The target is a prolyl oligopeptidase family serine peptidase from Verrucomicrobiae: MKRLIALLTAMGLPMLASARTWTAADGRKLEADLVSATAAAVTVKNAAGQTFTIPLERLSEEDRKWVQSNGATPPAAKPGAPASPTANAPHKPIEGTYASLVTGDWALSKHEDLPFALYASKELSASQKYPLVLALHGKSQNDENGKQVNGWMKSFTKTENYAAHPCIILAPLCYQPFGGTGAGWYDKPGTEAVDLVKKLIKSLPIDEKRIYVIGHSMGGFGTCHLMNAEPRLFTAGVAVSGCSGPETANTFKKRPLWIFHAVDDEVVKVSVSQTLAKALERSEKTFKYTEFPTGGHGIATKVFDDPEVHKWLFGQVEK

The starting design is a 65-residue minibinder: MEEDENLKIYLIKKGLSDAKEITKEELKEFIKKFEAANVFIYVDGKLKFVFAYLDEDGKIKYEII

A model of the two together, with the target as the first chain:
Amino acid sequence: MKRLIALLTAMGLPMLASARTWTAADGRKLEADLVSATAAAVTVKNAAGQTFTIPLERLSEEDRKWVQSNGATPPAAKPGAPASPTANAPHKPIEGTYASLVTGDWALSKHEDLPFALYASKELSASQKYPLVLALHGKSQNDENGKQVNGWMKSFTKTENYAAHPCIILAPLCYQPFGGTGAGWYDKPGTEAVDLVKKLIKSLPIDEKRIYVIGHSMGGFGTCHLMNAEPRLFTAGVAVSGCSGPETANTFKKRPLWIFHAVDDEVVKVSVSQTLAKALERSEKTFKYTEFPTGGHGIATKVFDDPEVHKWLFGQVEK
Amino acid sequence: MEEDENLKIYLIKKGLSDAKEITKEELKEFIKKFEAANVFIYVDGKLKFVFAYLDEDGKIKYEII
Repeated sequence: MKRLIALLTAMGLPMLASARTWTAADGRKLEADLVSATAAAVTVKNAAGQTFTIPLERLSEEDRKWVQSNGATPPAAKPGAPASPTANAPHKPIEGTYASLVTGDWALSKHEDLPFALYASKELSASQKYPLVLALHGKSQNDENGKQVNGWMKSFTKTENYAAHPCIILAPLCYQPFGGTGAGWYDKPGTEAVDLVKKLIKSLPIDEKRIYVIGHSMGGFGTCHLMNAEPRLFTAGVAVSGCSGPETANTFKKRPLWIFHAVDDEVVKVSVSQTLAKALERSEKTFKYTEFPTGGHGIATKVFDDPEVHKWLFGQVEK
Repeated sequence: MEEDENLKIYLIKKGLSDAKEITKEELKEFIKKFEAANVFIYVDGKLKFVFAYLDEDGKIKYEII
């Protein structure tokens, strides 16, 4: 506050007791009062009474730190509260066949032979449509329904991430993983997961233009496989430490895919991702590849904790 | 390396139920066109997922996933 007052005085502006000078990451300045803040954004009001919602990432580092230390107590970014669209609209409870799974926590169920976990906040409203995220686990996480959500999938349910991108998350359990007699997500569990996605679209308030698939290792191969097998169902995907081969490149010229791999991965060699990326080197509008020099096979949490990955994924909309 | 002439190779499109057995020659032509392939091989009573490519001598390498 004292620095804001001094700045206003130095600029020759009248001293307003409540106004603050906000600085964008690009250096542009705005005089406004703090109205509220969430983990992802601030709402400010200028002297003319106009309100603006500014993502924290677009603020200078100094302003982000100030908000963290001095911000009004927002109605705390409640888990699952919509961050922007129709935030003031009346809540309508979700009803129908799968509504009992909308609990605000990971709900366990089964579709035919496919065990699955589903996460959706109770704050989601039937008056809106939300993305669906199909999350595919790796081969070491297949022995008990519910264990598949204990790793990198938690990045999607963290308060700040979920508040920024409210969604319905589906995490099936692959009961026929690689390494035995099963073919992982190329097997019946993959076919059943696709069928379940289609049934959920008809039952829950899901935006058919924002159906995503993500995965790590066996689940990364599964991500690309399901997108290639169902090119009109899945809007976009993220595959980590495993992806399809270049024979699938035509799908990813049209369907957004971001793949990640560490050079020092000793479980799945980086050449798997490099070969697909070479086949898609002229498709930068839909295809992204990020390579880390180190990190080994287990980079999924690093990837899915990155807000830029969430921003990219949830920004993909079927045309 | 230890190529088995009786190796069973499967290309999967939408799921295991529509898997197509392909020959080693068909796999080689596929790799020549696409530079690599993800396939399943049946070996020692187990189904293994592999990344297949050609080495500098034109021989198929099977990287088990």

The site centres on target F178, A183, Y186 and F221, a hydrophobic surface initially covered by binder F40, F49 and their neighbours. Backbone hydrogen bonds join binder L16 to target Y186 and binder L47 to target G180. Elsewhere, the binder's first helix rests on target P246 and E247, and salt bridges reach target K269 and K278. Every structure and binding outcome here is computed, with nothing measured experimentally.

## Variant 1: A36→T/F40→M

Binder A36, in a loop, rests on target P246, while F40, on the second strand, lies against target F178, A183 and Y186. With A36→T/F40→M, predicted binding comes out weaker than for the starting design. No reliable placement emerges, and the effects of the two swaps cannot be separated.

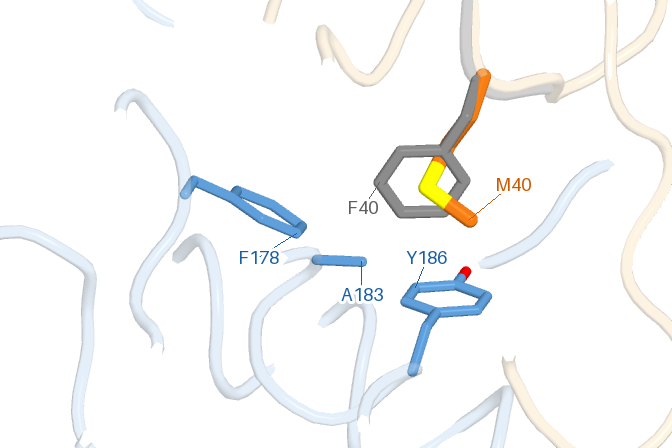
F40→M beside target F178, A183 and Y186, with the old side chain gray, the new one orange and target residues blue. Each close-up shows one of several predicted models, with close polar atoms joined by dashes; some don't hold up in repeat predictions, and the text doesn't count them.

## Variant 2: K13→W/F40→A/E63→D

Binder K13 only grazes target H225 and A229, F40 covers the aromatic patch, and E63 forms a salt bridge with target K269. Once K13→W/F40→A/E63→D is in the sequence, affinity is predicted to be far lower. The binding arrangement is uncertain. Losing the ring at 40 is plausibly costly, though either other swap could contribute.

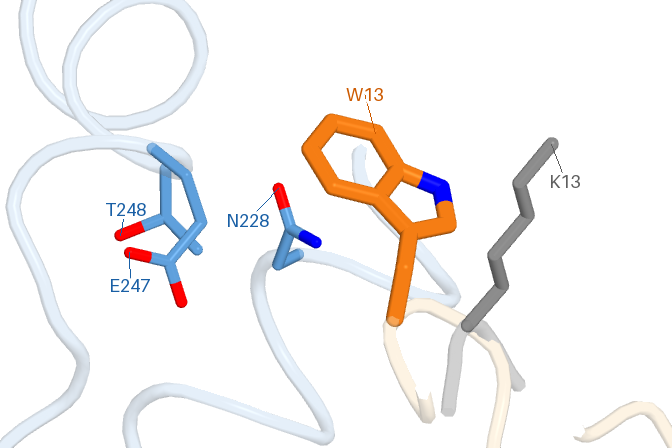
K13→W with target N228, E247 and T248.

## Variant 3: F40→I

Here the binder ring facing target F178, A183 and Y186 is replaced alone. Evaluated with F40→I, the binder is predicted to bind far more weakly than the running best, and it finds no dependable pose. Hydrophobicity seems insufficient here: a shorter, branched side chain probably cannot reproduce the ring's reach and flat face.

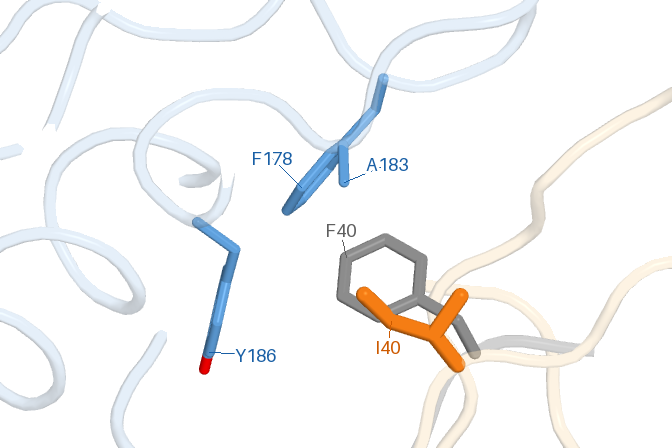
F40→I beside target F178, A183 and Y186.

## Variant 4: E35→L/F40→E

Binder loop residue E35 pairs with target K278, and F40 sits against target F178, A183 and Y186. In short, the prediction for E35→L/F40→E is much worse. The complex is too uncertain to read, but removing a salt bridge and putting a charge against a hydrophobic surface could both hurt.

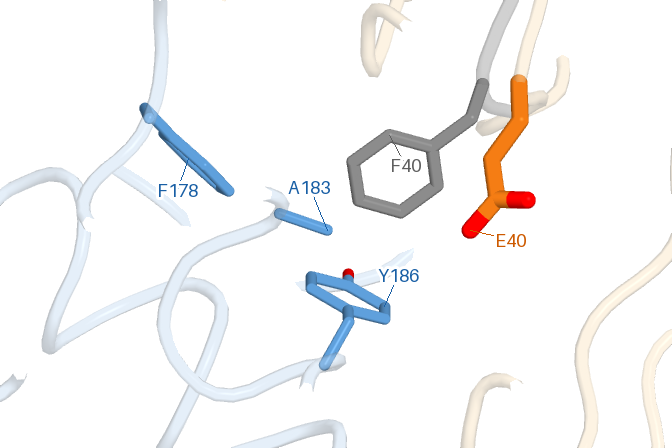
F40→E with target F178, A183 and Y186.

## Variant 5: L16→F/F40→Y/F51→W

Binder L16 touches target A183 and D187, F40 occupies the aromatic patch, and F51, on the third strand, meets target S271, V272 and T275. After L16→F/F40→Y/F51→W, the binder is expected to bind more loosely.

Y40 hydrogen-bonds to the backbone of target A183 but loses target F178. F16 keeps its backbone bond while leaving target A183, and W51 trades target S271 for G245. Binder N38 also moves its hydrogen bond from target C243 to G245. The added bulk may disturb the fit, but no single swap can be blamed.

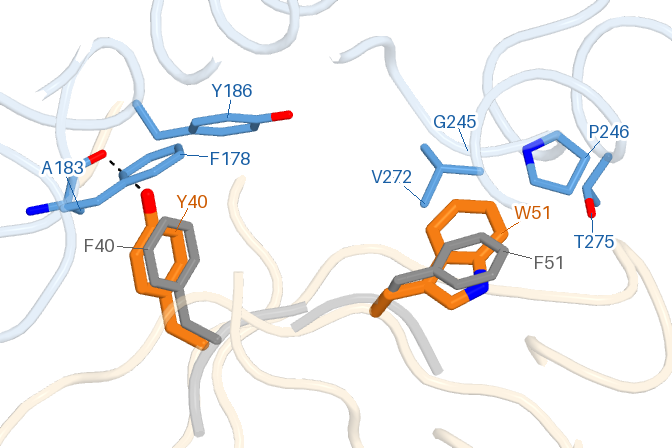
F51→W and F40→Y among target F178, A183, Y186, G245, V272 and T275.

## Variant 6: F34→W/E35→L/E63→A

Binder F34, in the first helix, leans on target P246 and E247, while E35 and E63 pair with target K278 and K269. With F34→W/E35→L/E63→A, computed binding comes out weaker than for the running best, still the starting design. Without a trustworthy pose, the removed charges and the larger ring all remain possible causes.

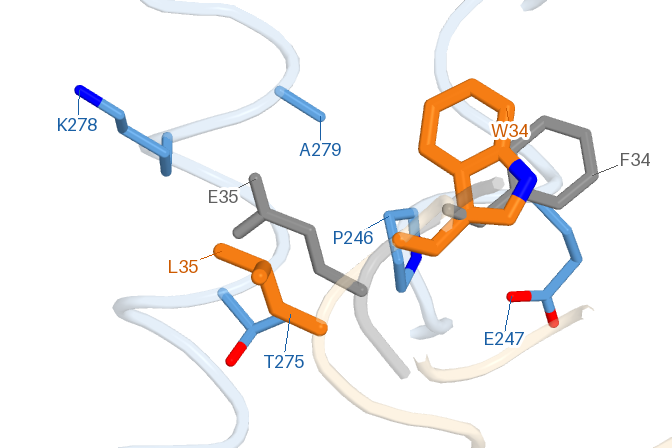
F34→W and E35→L near target P246, E247, T275 and K278.

## Variant 7: K46→E

Binder K46, on the third strand, only brushes target G180. Once K46→E is in the sequence, predicted affinity is far higher, and this becomes the running best.

E46 makes equally little contact. Its neighbour L47 gains packing on target T181, while binder E63 loses its packing against target K269. These small shifts do not explain so large a gain. The charge reversal might improve longer-range electrostatics or help the strand settle.

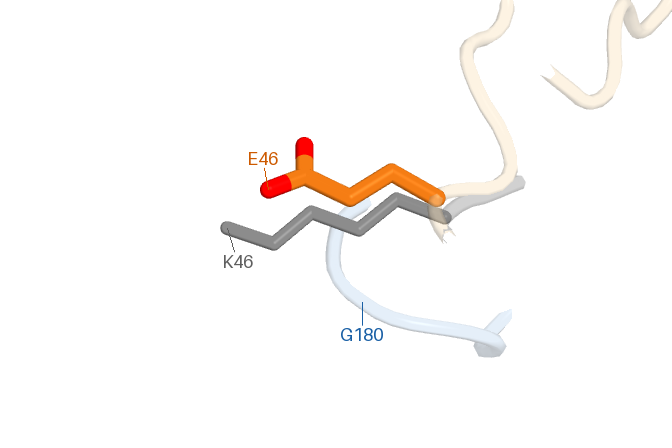
K46→E beside target G180.

## Variant 8: G15→N/N38→I

Binder loop residue G15 scarcely reaches target Y186 and H225, and N38, on the second strand, hydrogen-bonds to the backbone of target C243. Evaluated with G15→N/N38→I, the binder is predicted to bind more strongly than the running best. Both swaps are carried forward alongside E46.

N15 forms a hydrogen bond to target T191, and I38 exchanges the old polar contact for packing against target F221, S244 and G245. Binder E63 again rests against target K269. Either the new bond or the broader nonpolar coverage could account for the gain.

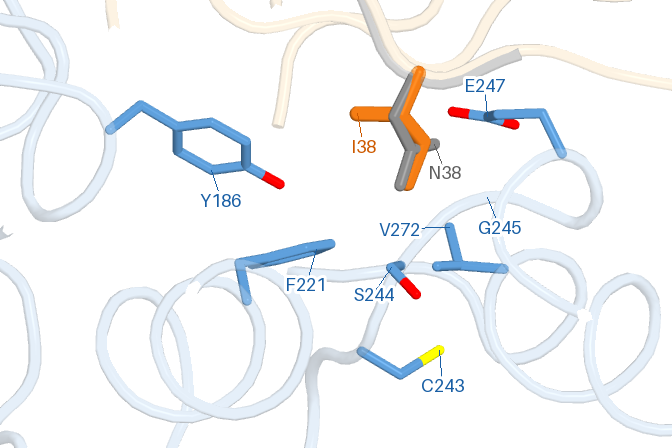
N38→I among target F221, C243, S244 and G245.

## Variant 9: E35→L/F40→N

Binder E35 lies along target K278 in a salt bridge, and F40 still covers target F178, A183 and Y186. Summed up briefly, the computed result for E35→L/F40→N is far worse.

L35 hardly reaches the lysine, and N40 holds no steady contact. Binder F49 shifts from target F221 toward A183, and binder L47 and E63 also lose packing. Vacating the aromatic patch probably unsettles its surroundings, though the lost salt bridge may contribute.

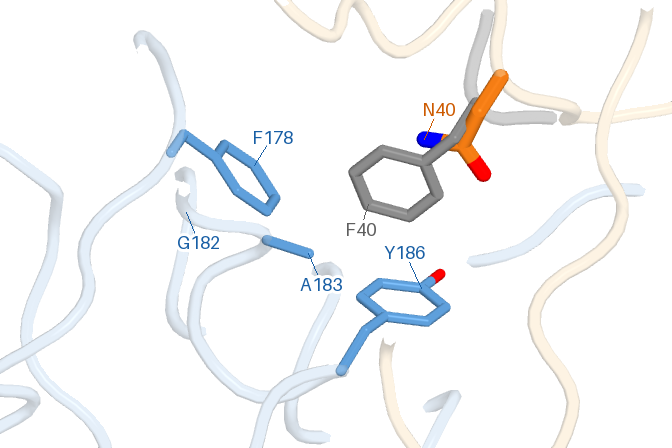
F40→N with target F178, G182, A183 and Y186.

## Variant 10: F34→H

Binder F34 contacts target P246 and E247. After F34→H, the binder is expected to bind about as before, and the running best keeps F34.

H34 retains target P246 but not E247, while binder F30 now also reaches the proline and binder E63 loses packing on target K269. A smaller, more polar ring seems adequate, perhaps because F30 compensates.

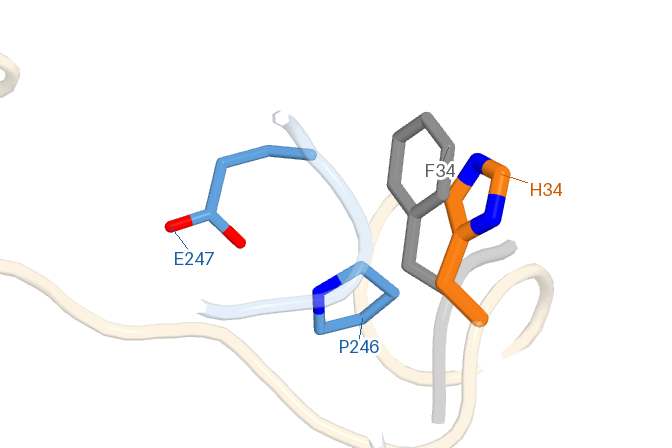
F34→H beside target P246 and E247.

## Variant 11: F49→W

Binder F49, on the third strand, nestles among target F178, Y186 and F221. With F49→W, modelled binding comes out far weaker than for the running best.

W49 touches the same residues, but binder F40 loses target F178. The larger indole likely crowds the space that these two binder positions share.

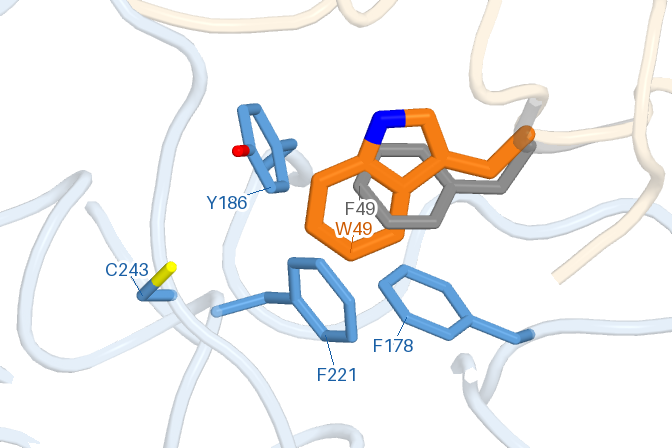
F49→W among target F178, Y186, F221 and C243.

## Variant 12: L16→R/A36→V/F40→I

Binder L16 lies against target D187 and bonds to the backbone of target Y186, A36 touches target P246, and F40 fills the aromatic patch. Once L16→R/A36→V/F40→I is in the sequence, expected affinity is far lower.

R16 adds a salt bridge to target D187 and a hydrogen bond to the backbone of target T181, and V36 extends to target T275. However, I40 merely grazes target A183, and binder I38 and F49 both lose target F221. As F40→I was damaging alone, the likely reading is that new contacts at the edge cannot offset a poorly filled centre.

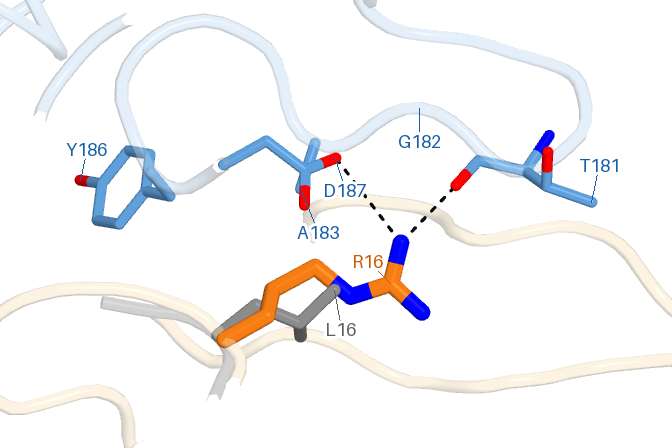
L16→R near target T181, A183, Y186 and D187.

## Variant 13: I12→V

Binder loop residue I12 rests on target Y186. Evaluated with I12→V, the design is predicted to bind more strongly than the running best, and it takes over that role.

V12 keeps the tyrosine contact, and binder N15 now settles against target D187. Trimming one carbon may let the loop sit more comfortably.

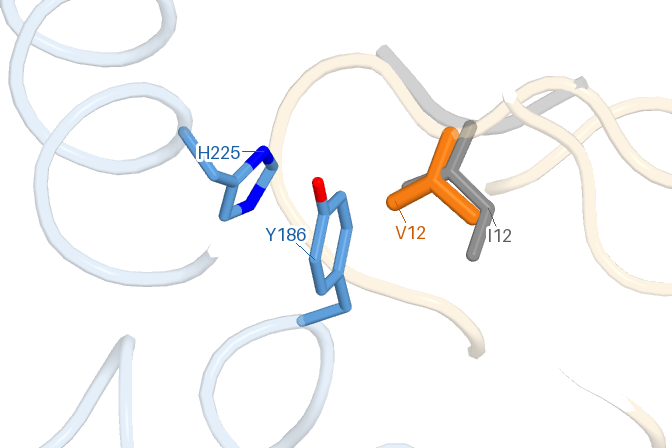
I12→V beside target Y186 and H225.

## Variant 14: L16→I/S17→A/F30→M

Binder L16 contacts target A183, Y186 and D187, S17 skims target D187, and helix residue F30 touches target E247. In a word, the prediction for L16→I/S17→A/F30→M is better, and all three swaps join the running best.

I16 and M30 preserve their predecessors' contacts, while A17 has no lasting one. Binder N15 gains a hydrogen bond to the backbone of target D187, and binder E35 gains packing on target K278. A better-seated loop is plausible, but no swap is isolated.

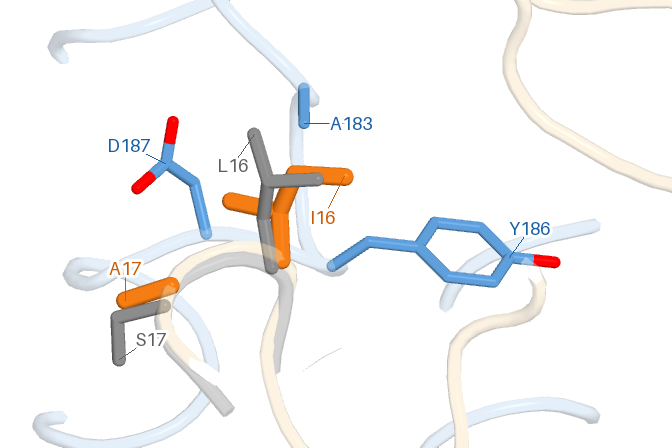
L16→I and S17→A beside target A183, Y186 and D187.

## Variant 15: F49→L

Binder F49 still sits among target F178, Y186 and F221. After F49→L, the binder is predicted to bind much as before, so F49 stays.

L49 reaches the same partners, although binder I65 loses target V268. Taken with the tryptophan result, this suggests that size matters more than aromaticity at 49.

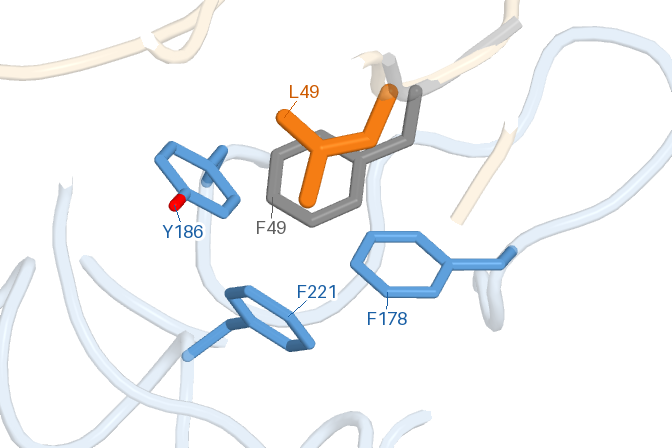
F49→L among target F178, Y186 and F221.

## The best design

Variant 14 is the best overall, carrying I12→V/G15→N/L16→I/S17→A/F30→M/N38→I/K46→E. It is predicted to bind far better than the start, with a confidently modelled interface.

Its sequence is: MEEDENLKIYLVKKNIADAKEITKEELKEMIKKFEAAIVFIYVDGELKFVFAYLDEDGKIKYEII

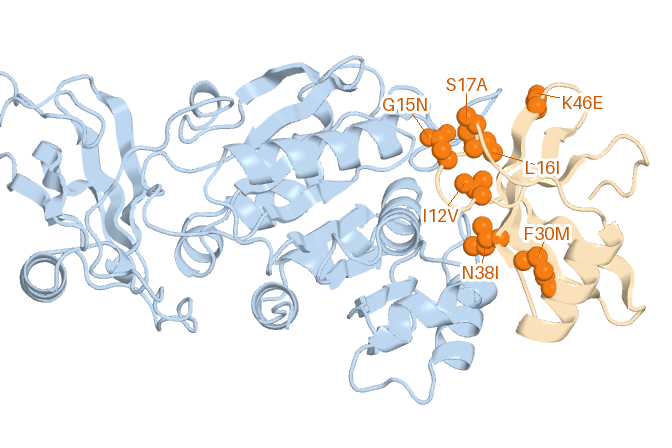
The final complex, with the target pale blue, the binder pale orange and side chains that differ from the start as orange spheres.

## What the target wants

The predictions favor a closely fitted hydrophobic centre over target F178, A183, Y186 and F221. Binder position 40 is best left as phenylalanine: every variant replacing it fares worse, although only isoleucine is tested alone. Position 49 accepts phenylalanine or leucine, and valine is preferred to isoleucine at 12. Binder I38 and N15, favored as a pair, add nonpolar packing and hydrogen bonds respectively.

Around that centre, the best model keeps backbone bonds from binder 16 and 47 to target Y186 and G180, binder F51 against the helix bearing target V272, and binder E35 and E63 paired with target lysines, though their separate contributions are untested. Position 34 tolerates histidine. Glutamate is strongly favored over lysine at 46 despite minimal contact.

The predictions argue against tryptophan at 49, against enlarging several interface side chains at once, and against giving up the ring at 40 in return for polar contacts at the edge.